User: The target is a sensor histidine kinase from Peribacillus.

Target sequence: MQDETTEIIEALRHLSWELRPSVLDDLGLLPAIRSLLVQFSEHHHIKVHFDCYLNYRLNTNKEITIYRIIQEALTNIRKYAQTEDATVTIREIEEEVHVEIEDKGKGFNVEKVTRGVGLFSMEERARASGGNLILHSGEGKGTKVILRMPL

Starting minibinder: QEAERHLFFLFLGARDLDEAEARRLAREHAREYDLSGPLTVTYRDRRGRLRRAPFTVRARVRQ

Co-folded model of the target and the binder:
Amino acid sequence: MQDETTEIIEALRHLSWELRPSVLDDLGLLPAIRSLLVQFSEHHHIKVHFDCYLNYRLNTNKEITIYRIIQEALTNIRKYAQTEDATVTIREIEEEVHVEIEDKGKGFNVEKVTRGVGLFSMEERARASGGNLILHSGEGKGTKVILRMPL
Amino acid sequence: QEAERHLFFLFLGARDLDEAEARRLAREHAREYDLSGPLTVTYRDRRGRLRRAPFTVRARVRQ
């Protein structure tokens, strides 16, 4: 009984991680990201500076993509960066939305990037939204994740 | 040398790239983000495989 209940709860939790958060649908991207960042900062003692320069809603798929890319990038910062600060910026530049997640932590080398940072998941999400994902990193140089999507 | 300590890794989410396209896009992105020195681009080729190509961006001369 207890073991089966625990397995069911864990399966539902895993499924809900893949599902769209209702806050995003109800309140929009900005409140959803702020809630995510508050939780992240409280649990991991990393201050995240957040600037959003959009004043309009995007279509649902683009908003979900942005939310999930930020979520995955923050997970990587927690796991690998060894840093106290991060920055998340969302802007419109020349009819694209640019999302940047940056840390000044210890960064990656090529071997770590190809095996350990959820690159496939982030790349597939970006591609599915019609966008591109770029990652800048080097040992001792921090990491920047950049999502670019057409409006 | 000190230049190697500034090596950055760029990932491009586009698919079906060849090496020349990957370097061109990576060079454009490096200039946009003011990255210089020896760099490496990692990209997916037309068969979906991750490939790496070195390239160099010279530092800009300030006005």
């Amino acid at each position: 009984m207890q073991d089966e209940t625990t397995e069911i709860i864990e399966a539902l939790r895993h499924l809900s991680w893949e599902l769209r958060p209702s806050v995003l649908d109800d309140l929009g991207l900005l409140p959803a990201i702020r809630s995510l960042l508050v939780q992240f900062s409280e649990h991991h003692h990393i201050k995240v500076h957040f600037d959003c320069y959009l004043n309009y809603r995007l279509n649902t798929n683009k908003e979900i993509t942005i939310y999930r890319i930020i979520q995955e990038a923050l997970t990587n910062i927690r796991k690998y960066a060894q840093t106290e600060d991060a920055t998340v910026t969302i802007r419109e530049i020349e009819e694209e939305v640019h999302v940047e997640i940056e840390d000044k932590g210890k960064g990656f080398n090529v071997e770590k990037v190809t095996r350990g940072v959820g690159l496939f998941s982030m790349e597939e999400r970006a591609r599915a939204s019609g966008g591109n994902l770029i990652l800048h990193s080097g040992e001792g140089k921090g990491t920047k994740v950049i999502l670019r999507m057409p409006l | 040398q000190e230049a190697e300590r500034h090596l950055f890794f760029l990932f491009l989410g586009a698919r079906d790239l060849d090496e020349a396209e990957a370097r061109r896009l990576a060079r454009e992105h490096a200039r946009e983000y003011d990255l210089s020195g020896p760099l490496t681009v990692t990209y997916r080729d037309r068969r979906g495989r991750l490939r790496r190509a070195p390239f160099t961006v010279r530092a800009r001369v300030r006005q």

Model: Every structure and binding effect here is computed rather than measured, reflecting how a prediction model judges the interface.

User: Is there any binding benefit from p.Arg44His?

Model: None, it is a predicted liability. Arg44, on the binder's second strand, rests against target Glu123 and forms a salt bridge with it. With histidine, the binder has no reliable placement. This shorter, mostly neutral side chain probably cannot replace the charge pair. The starting design remains the template, the best so far and the basis for the next mutant.

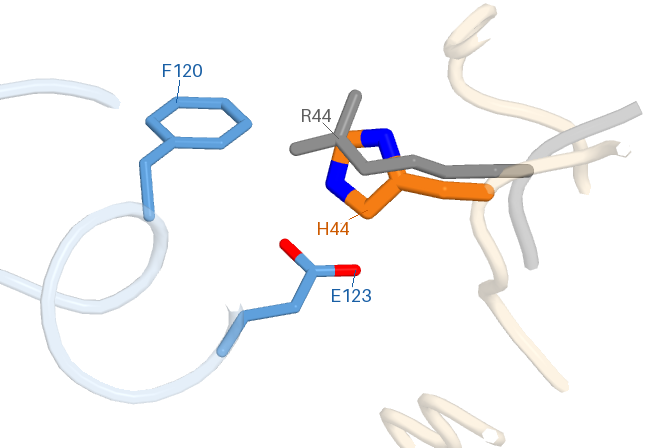
The p.Arg44His site, with the old side chain gray, the new one orange, and target Phe120 and Glu123 blue. Here and below, any dashes link polar atoms that lie close in one sampled model; the description keeps to bonds found in a majority of the models.

User: Is the interaction with the target likely to be reinforced by p.Phe11Trp?

Model: No, likely undermined. Phe11, on the binder's first strand, only grazes target Leu133 and Ile134, and the mutant's position is uncertain. The larger ring may be hard to accommodate, though such light contacts do not establish that.

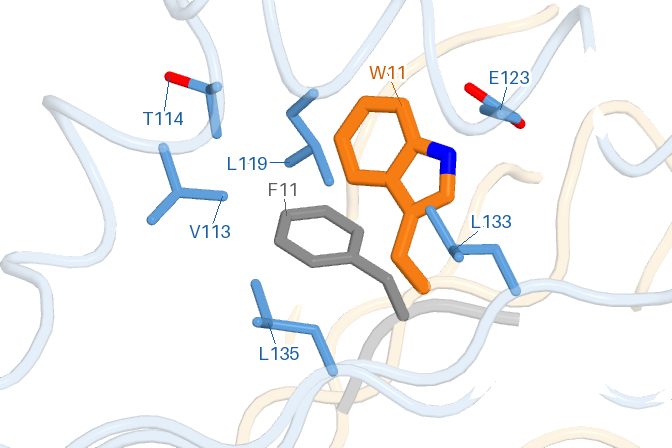
The p.Phe11Trp substitution with target Leu119, Glu123, Leu133 and Leu135.

User: Is the p.Arg44Gln mutant expected to bind more poorly than the template?

Model: Yes, it is predicted to be poorer, and it finds no convincing pose. Glutamine can form hydrogen bonds but offers target Glu123 no positive charge. As with histidine, polarity alone seems insufficient.

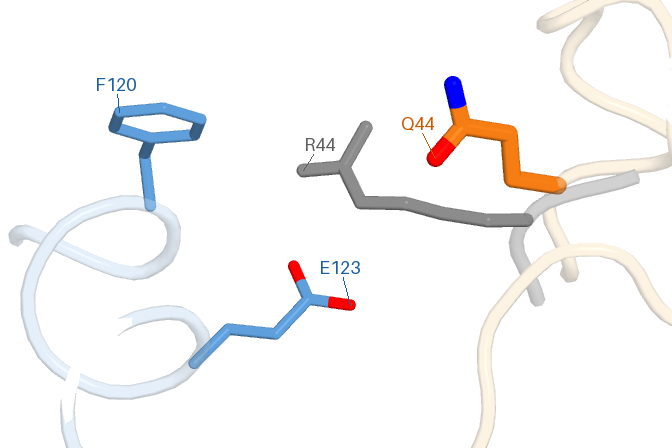
The p.Arg44Gln mutant laid onto the template's pose, with target Phe120 and Glu123.

User: Which better describes p.Phe9Asn: a stronger predicted binder than the template, or a weaker one?

Model: A far stronger one, by prediction. Phe9, on the binder's first strand, merely brushes target Leu135 and His136. Asn9 instead sits against target Asn109 and Val110, and its backbone hydrogen-bonds to that of target Ser137. The binder shifts, so that its Phe11 packs against target Glu123 and its Arg15 forms a salt bridge with the same glutamate. The smaller, polar side chain may let the strand settle into a better alignment. This mutant becomes the template.

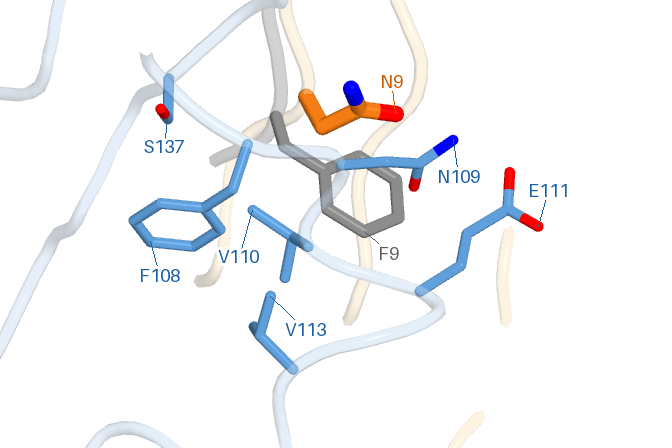
The p.Phe9Asn substitution with target Asn109, Val110 and Ser137.

User: Does p.Phe11Leu bring any binding benefit?

Model: None, it is a major predicted liability. Binder Phe11 now lies against target Leu119 and Glu123 while pairing its backbone with target Leu135. The leucine mutant cannot be placed with confidence. Leucine is hydrophobic too, so the ring's size or flat shape probably matters.

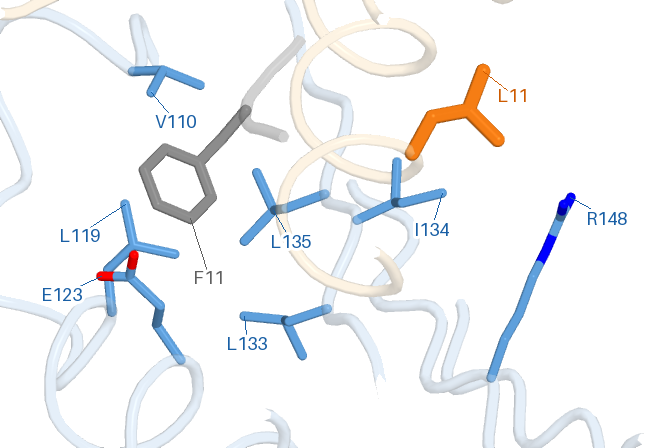
The p.Phe11Leu mutant overlaid on the template's pose, with target Leu119, Glu123 and Leu135.

User: Is p.Gly13Leu likely to reinforce the interaction?

Model: No, it is likely to undermine it severely. Gly13, in a binder loop, makes a backbone hydrogen bond with target Leu133, and no dependable complex emerges with leucine. That close approach may need glycine's small size or its unusual backbone freedom.

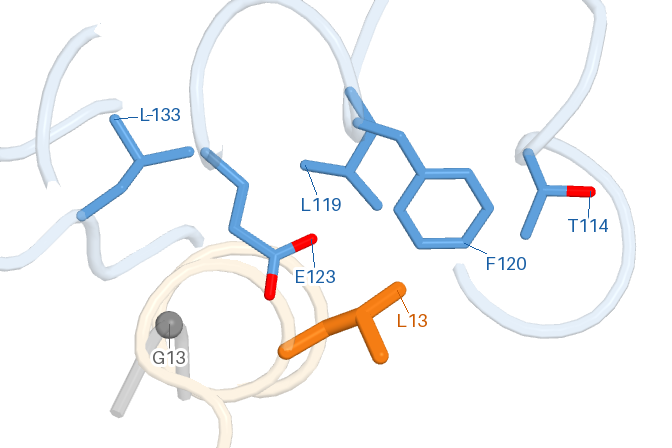
The p.Gly13Leu mutant in the template's pose, with target Leu119, Glu123 and Leu133.

User: Is p.Leu10Ala a poorer predicted binder than the template?

Model: Yes, it is computed to be far poorer. Leu10, on the binder's first strand, leans on target His136, whereas the alanine mutant has no clear docking position. A methyl group is probably too short to preserve that packing.

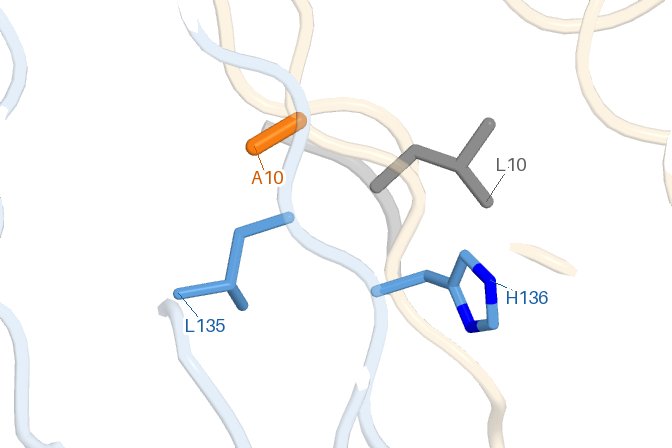
The p.Leu10Ala substitution with target Leu135 and His136.

User: Is p.Ala14Ile expected to bind more strongly or more weakly?

Model: Much more weakly, in the model. Ala14, in the binder loop after the first strand, makes only glancing contact with target Asn132, and isoleucine leaves the pose unresolved. Its branched bulk might disturb the loop, but the contacts alone do not explain so large a loss.

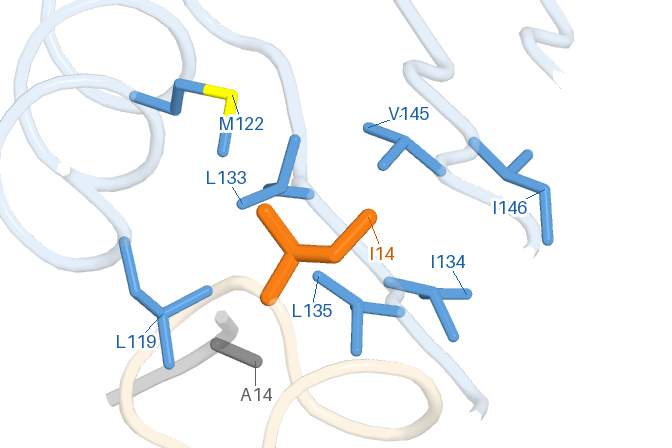
The p.Ala14Ile mutant laid onto the template's pose, with target Leu133, Ile134 and Leu135.

User: Any binding benefit from p.Phe11Ala?

Model: None, the predicted cost is large. Alanine removes the binder ring that meets target Leu119 and Glu123, and no trustworthy pose remains. It could in principle still pair its backbone with target Leu135, which suggests that this pairing needs support from side-chain packing.

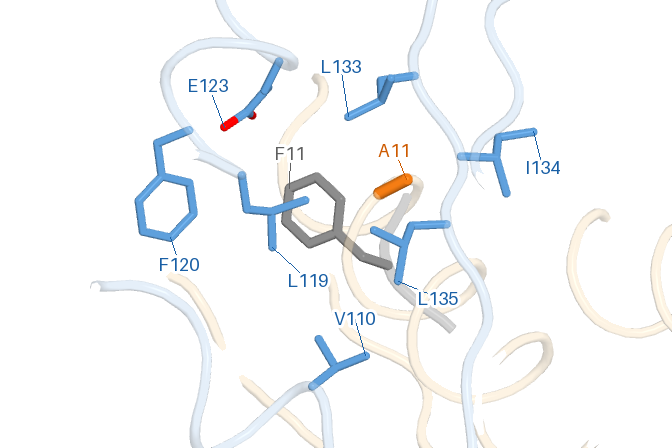
The p.Phe11Ala mutant overlaid on the template's pose, with target Leu119, Phe120 and Glu123.

User: Is the interaction likely to be strengthened by p.His29Met?

Model: No, likely much weakened. His29, on the binder's first helix, contacts target Ile134 and hydrogen-bonds to target His136. With methionine, the arrangement becomes uncertain. Methionine offers hydrophobic surface but is a poor hydrogen-bond partner, so losing the polar ring may be the problem.

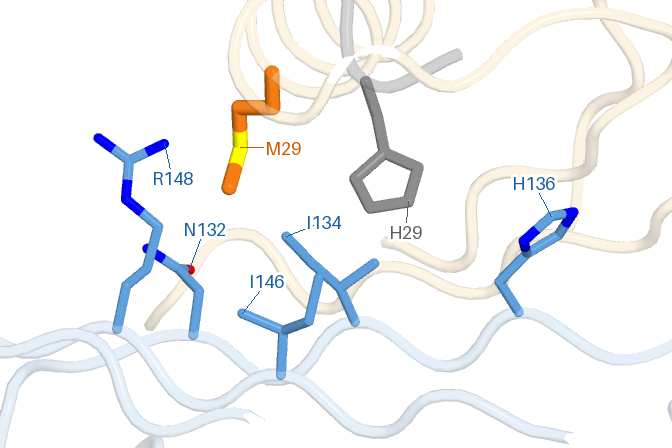
The p.His29Met substitution with target Ile134, His136 and Arg148.

User: Does p.Arg44Gly make a poorer binder in the model?

Model: Yes, predicted binding is far poorer. In this template, binder Arg44 lies against target Phe120 as well as forming its salt bridge with Glu123. Glycine supplies neither reach nor charge and may also loosen the strand. The model cannot settle on a placement.

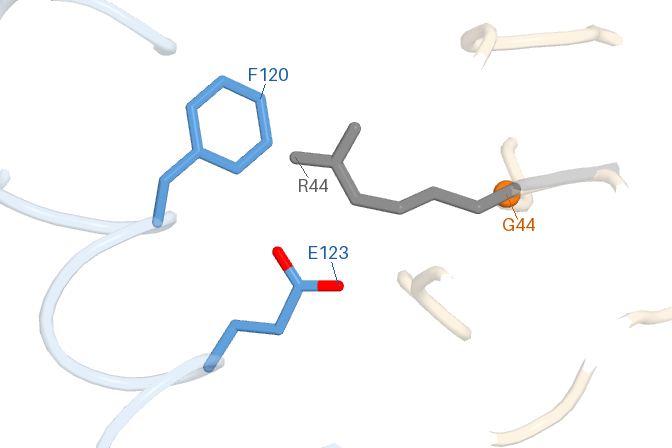
The p.Arg44Gly mutant in the template's pose, with target Phe120 and Glu123.

User: Which fits p.His6Ser better: stronger predicted binding, or weaker?

Model: Far weaker predicted binding. His6, in a binder loop, hardly reaches target Lys141, yet the serine mutant lacks a reliable pose. The contacts do not explain this result.

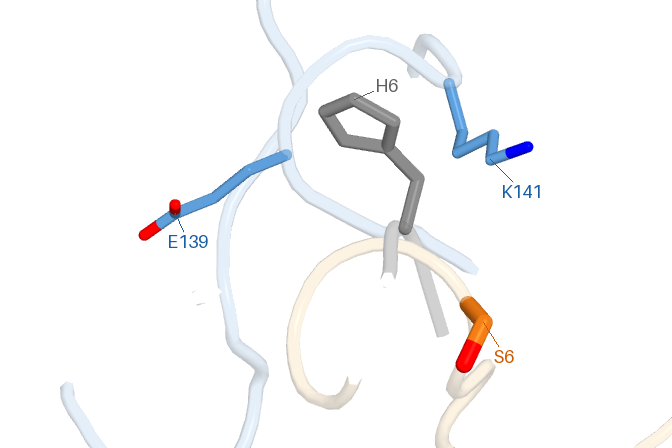
The p.His6Ser substitution with target Glu139 and Lys141.

User: Is there a binding benefit from p.Glu32His?

Model: None, it is modelled as a liability. Glu32, on the binder's first helix, forms a salt bridge with target Arg148, while His32 rests against target Glu94. Binder Glu28 takes over the bridge but also comes near the like charge of Glu94.

Binder Asn9 gains a hydrogen bond to target Asn109. However, the binder loses Phe8's packing against target Ser137, Arg15's salt bridge to target Glu123 and Tyr33's hydrogen bond to target Glu100. The losses appear to outweigh the gains, and the template still carries only p.Phe9Asn.

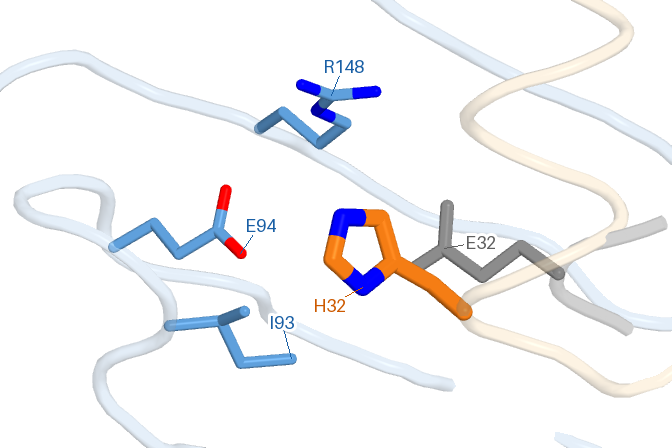
The p.Glu32His substitution with target Ile93, Glu94 and Arg148.

User: Is the interaction likely to be reinforced by p.Phe8Trp?

Model: Yes, it is predicted to be greatly reinforced. Phe8, on the binder's first strand, covers target His136, Ser137 and Lys141. Trp8 keeps those contacts and extends to target Gly138, while binder Tyr33 gains a hydrogen bond to target Arg148. The broader ring probably covers this stretch of target strand more fully. This mutant becomes the template, with p.Phe9Asn retained.

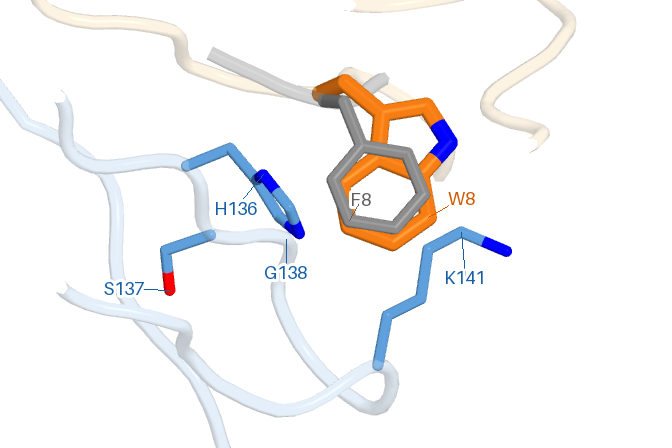
The p.Phe8Trp substitution with target His136, Ser137, Gly138 and Lys141.

User: On this template, does p.Ala14Ile give a poorer predicted binder?

Model: Yes, again far poorer by prediction. Binder Ala14 here makes a backbone hydrogen bond to target Asn132, and the mutant has no well-defined pose. A loss on both templates suggests that this loop has trouble accepting a bulky, branched residue.

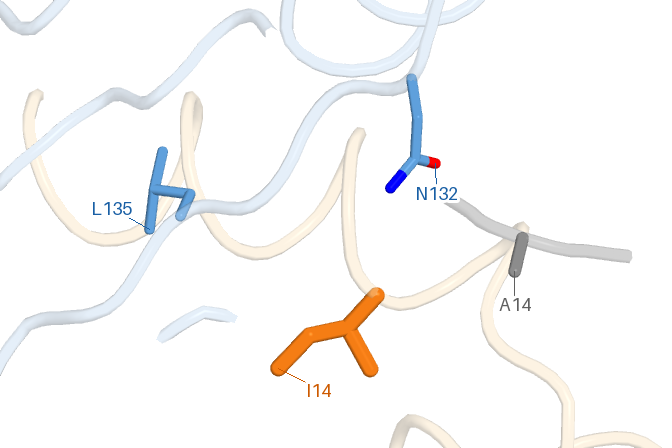
The p.Ala14Ile mutant laid onto the Trp8 template's pose, with target Asn132 and Leu135.

User: And is p.Phe11Leu expected to be stronger or weaker than this template?

Model: Weaker, the model predicts. Binder Phe11 nestles against target Leu119, Phe120 and Glu123. Leu11 keeps the Leu119 contact and the backbone bond to target Leu135, but exchanges Phe120 and Glu123 for target Val113. Binder Leu12 gains contact with target Ile134, while binder Arg44 loses its salt bridge to Glu123. The strand pairing survives this time, but leucine seems less able to hold the target's helix. The template keeps Phe11.

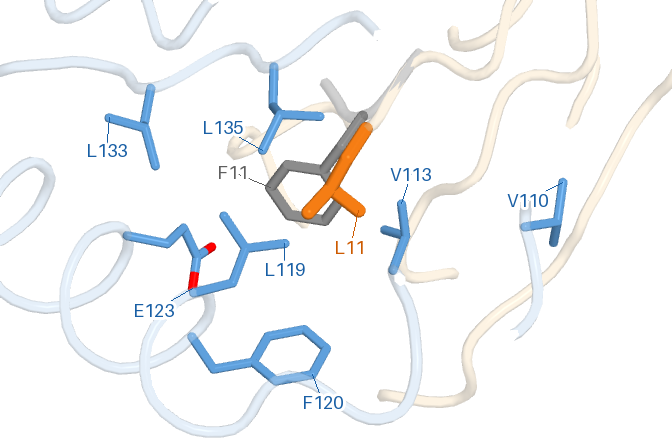
The p.Phe11Leu substitution with target Val113, Leu119, Phe120 and Glu123.

User: Which design is best overall?

Model: The one combining p.Phe8Trp and p.Phe9Asn. It has a confidently modelled interface and is predicted to bind far better than the starting design.

Its sequence: QEAERHLWNLFLGARDLDEAEARRLAREHAREYDLSGPLTVTYRDRRGRLRRAPFTVRARVRQ

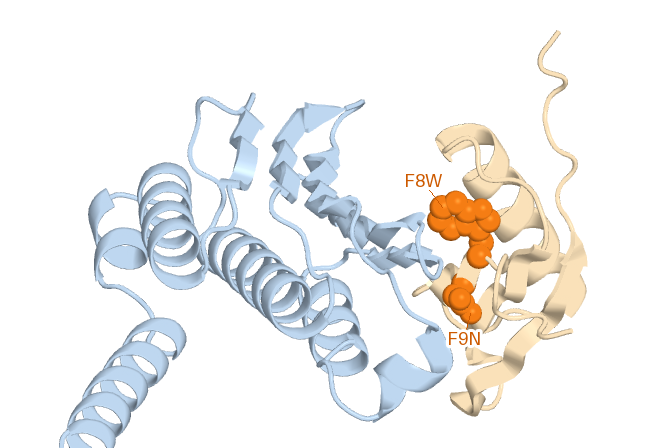
The final complex, with the target pale blue, the binder pale orange, and the substituted Trp8 and Asn9 side chains as orange spheres.

User: What does this target want from a binder?

Model: The predictions favor a binder that runs alongside the target's strand, with binder Asn9, Phe11 and Gly13 pairing backbones with target Ser137, Leu135 and Leu133, respectively. Along that stretch of binder, they prefer a broad tryptophan ring at position 8, a small polar asparagine at 9, leucine at 10 against target His136, and phenylalanine at 11 against the target's helix. The following loop fares best with small residues, Gly13 and Ala14.

On one flank, the modelled interface favors a long, positive side chain at binder position 44 to meet target Phe120 and Glu123. On the other, it favors binder His29 for its hydrogen bond to target His136, and acidic Glu32 opposite target Arg148. Binder Arg15 also pairs with target Glu123 and Glu124, and binder Tyr33 hydrogen-bonds to target Glu100 and Arg148, though no mutant tests either.

The predictions argue against changing Phe11's size in either direction, adding bulk to the loop, trimming Leu10, putting methionine at 29, or removing the charge at 32 or 44. They also favor keeping His6 over serine, a reminder that a residue with little target contact is not necessarily free to change.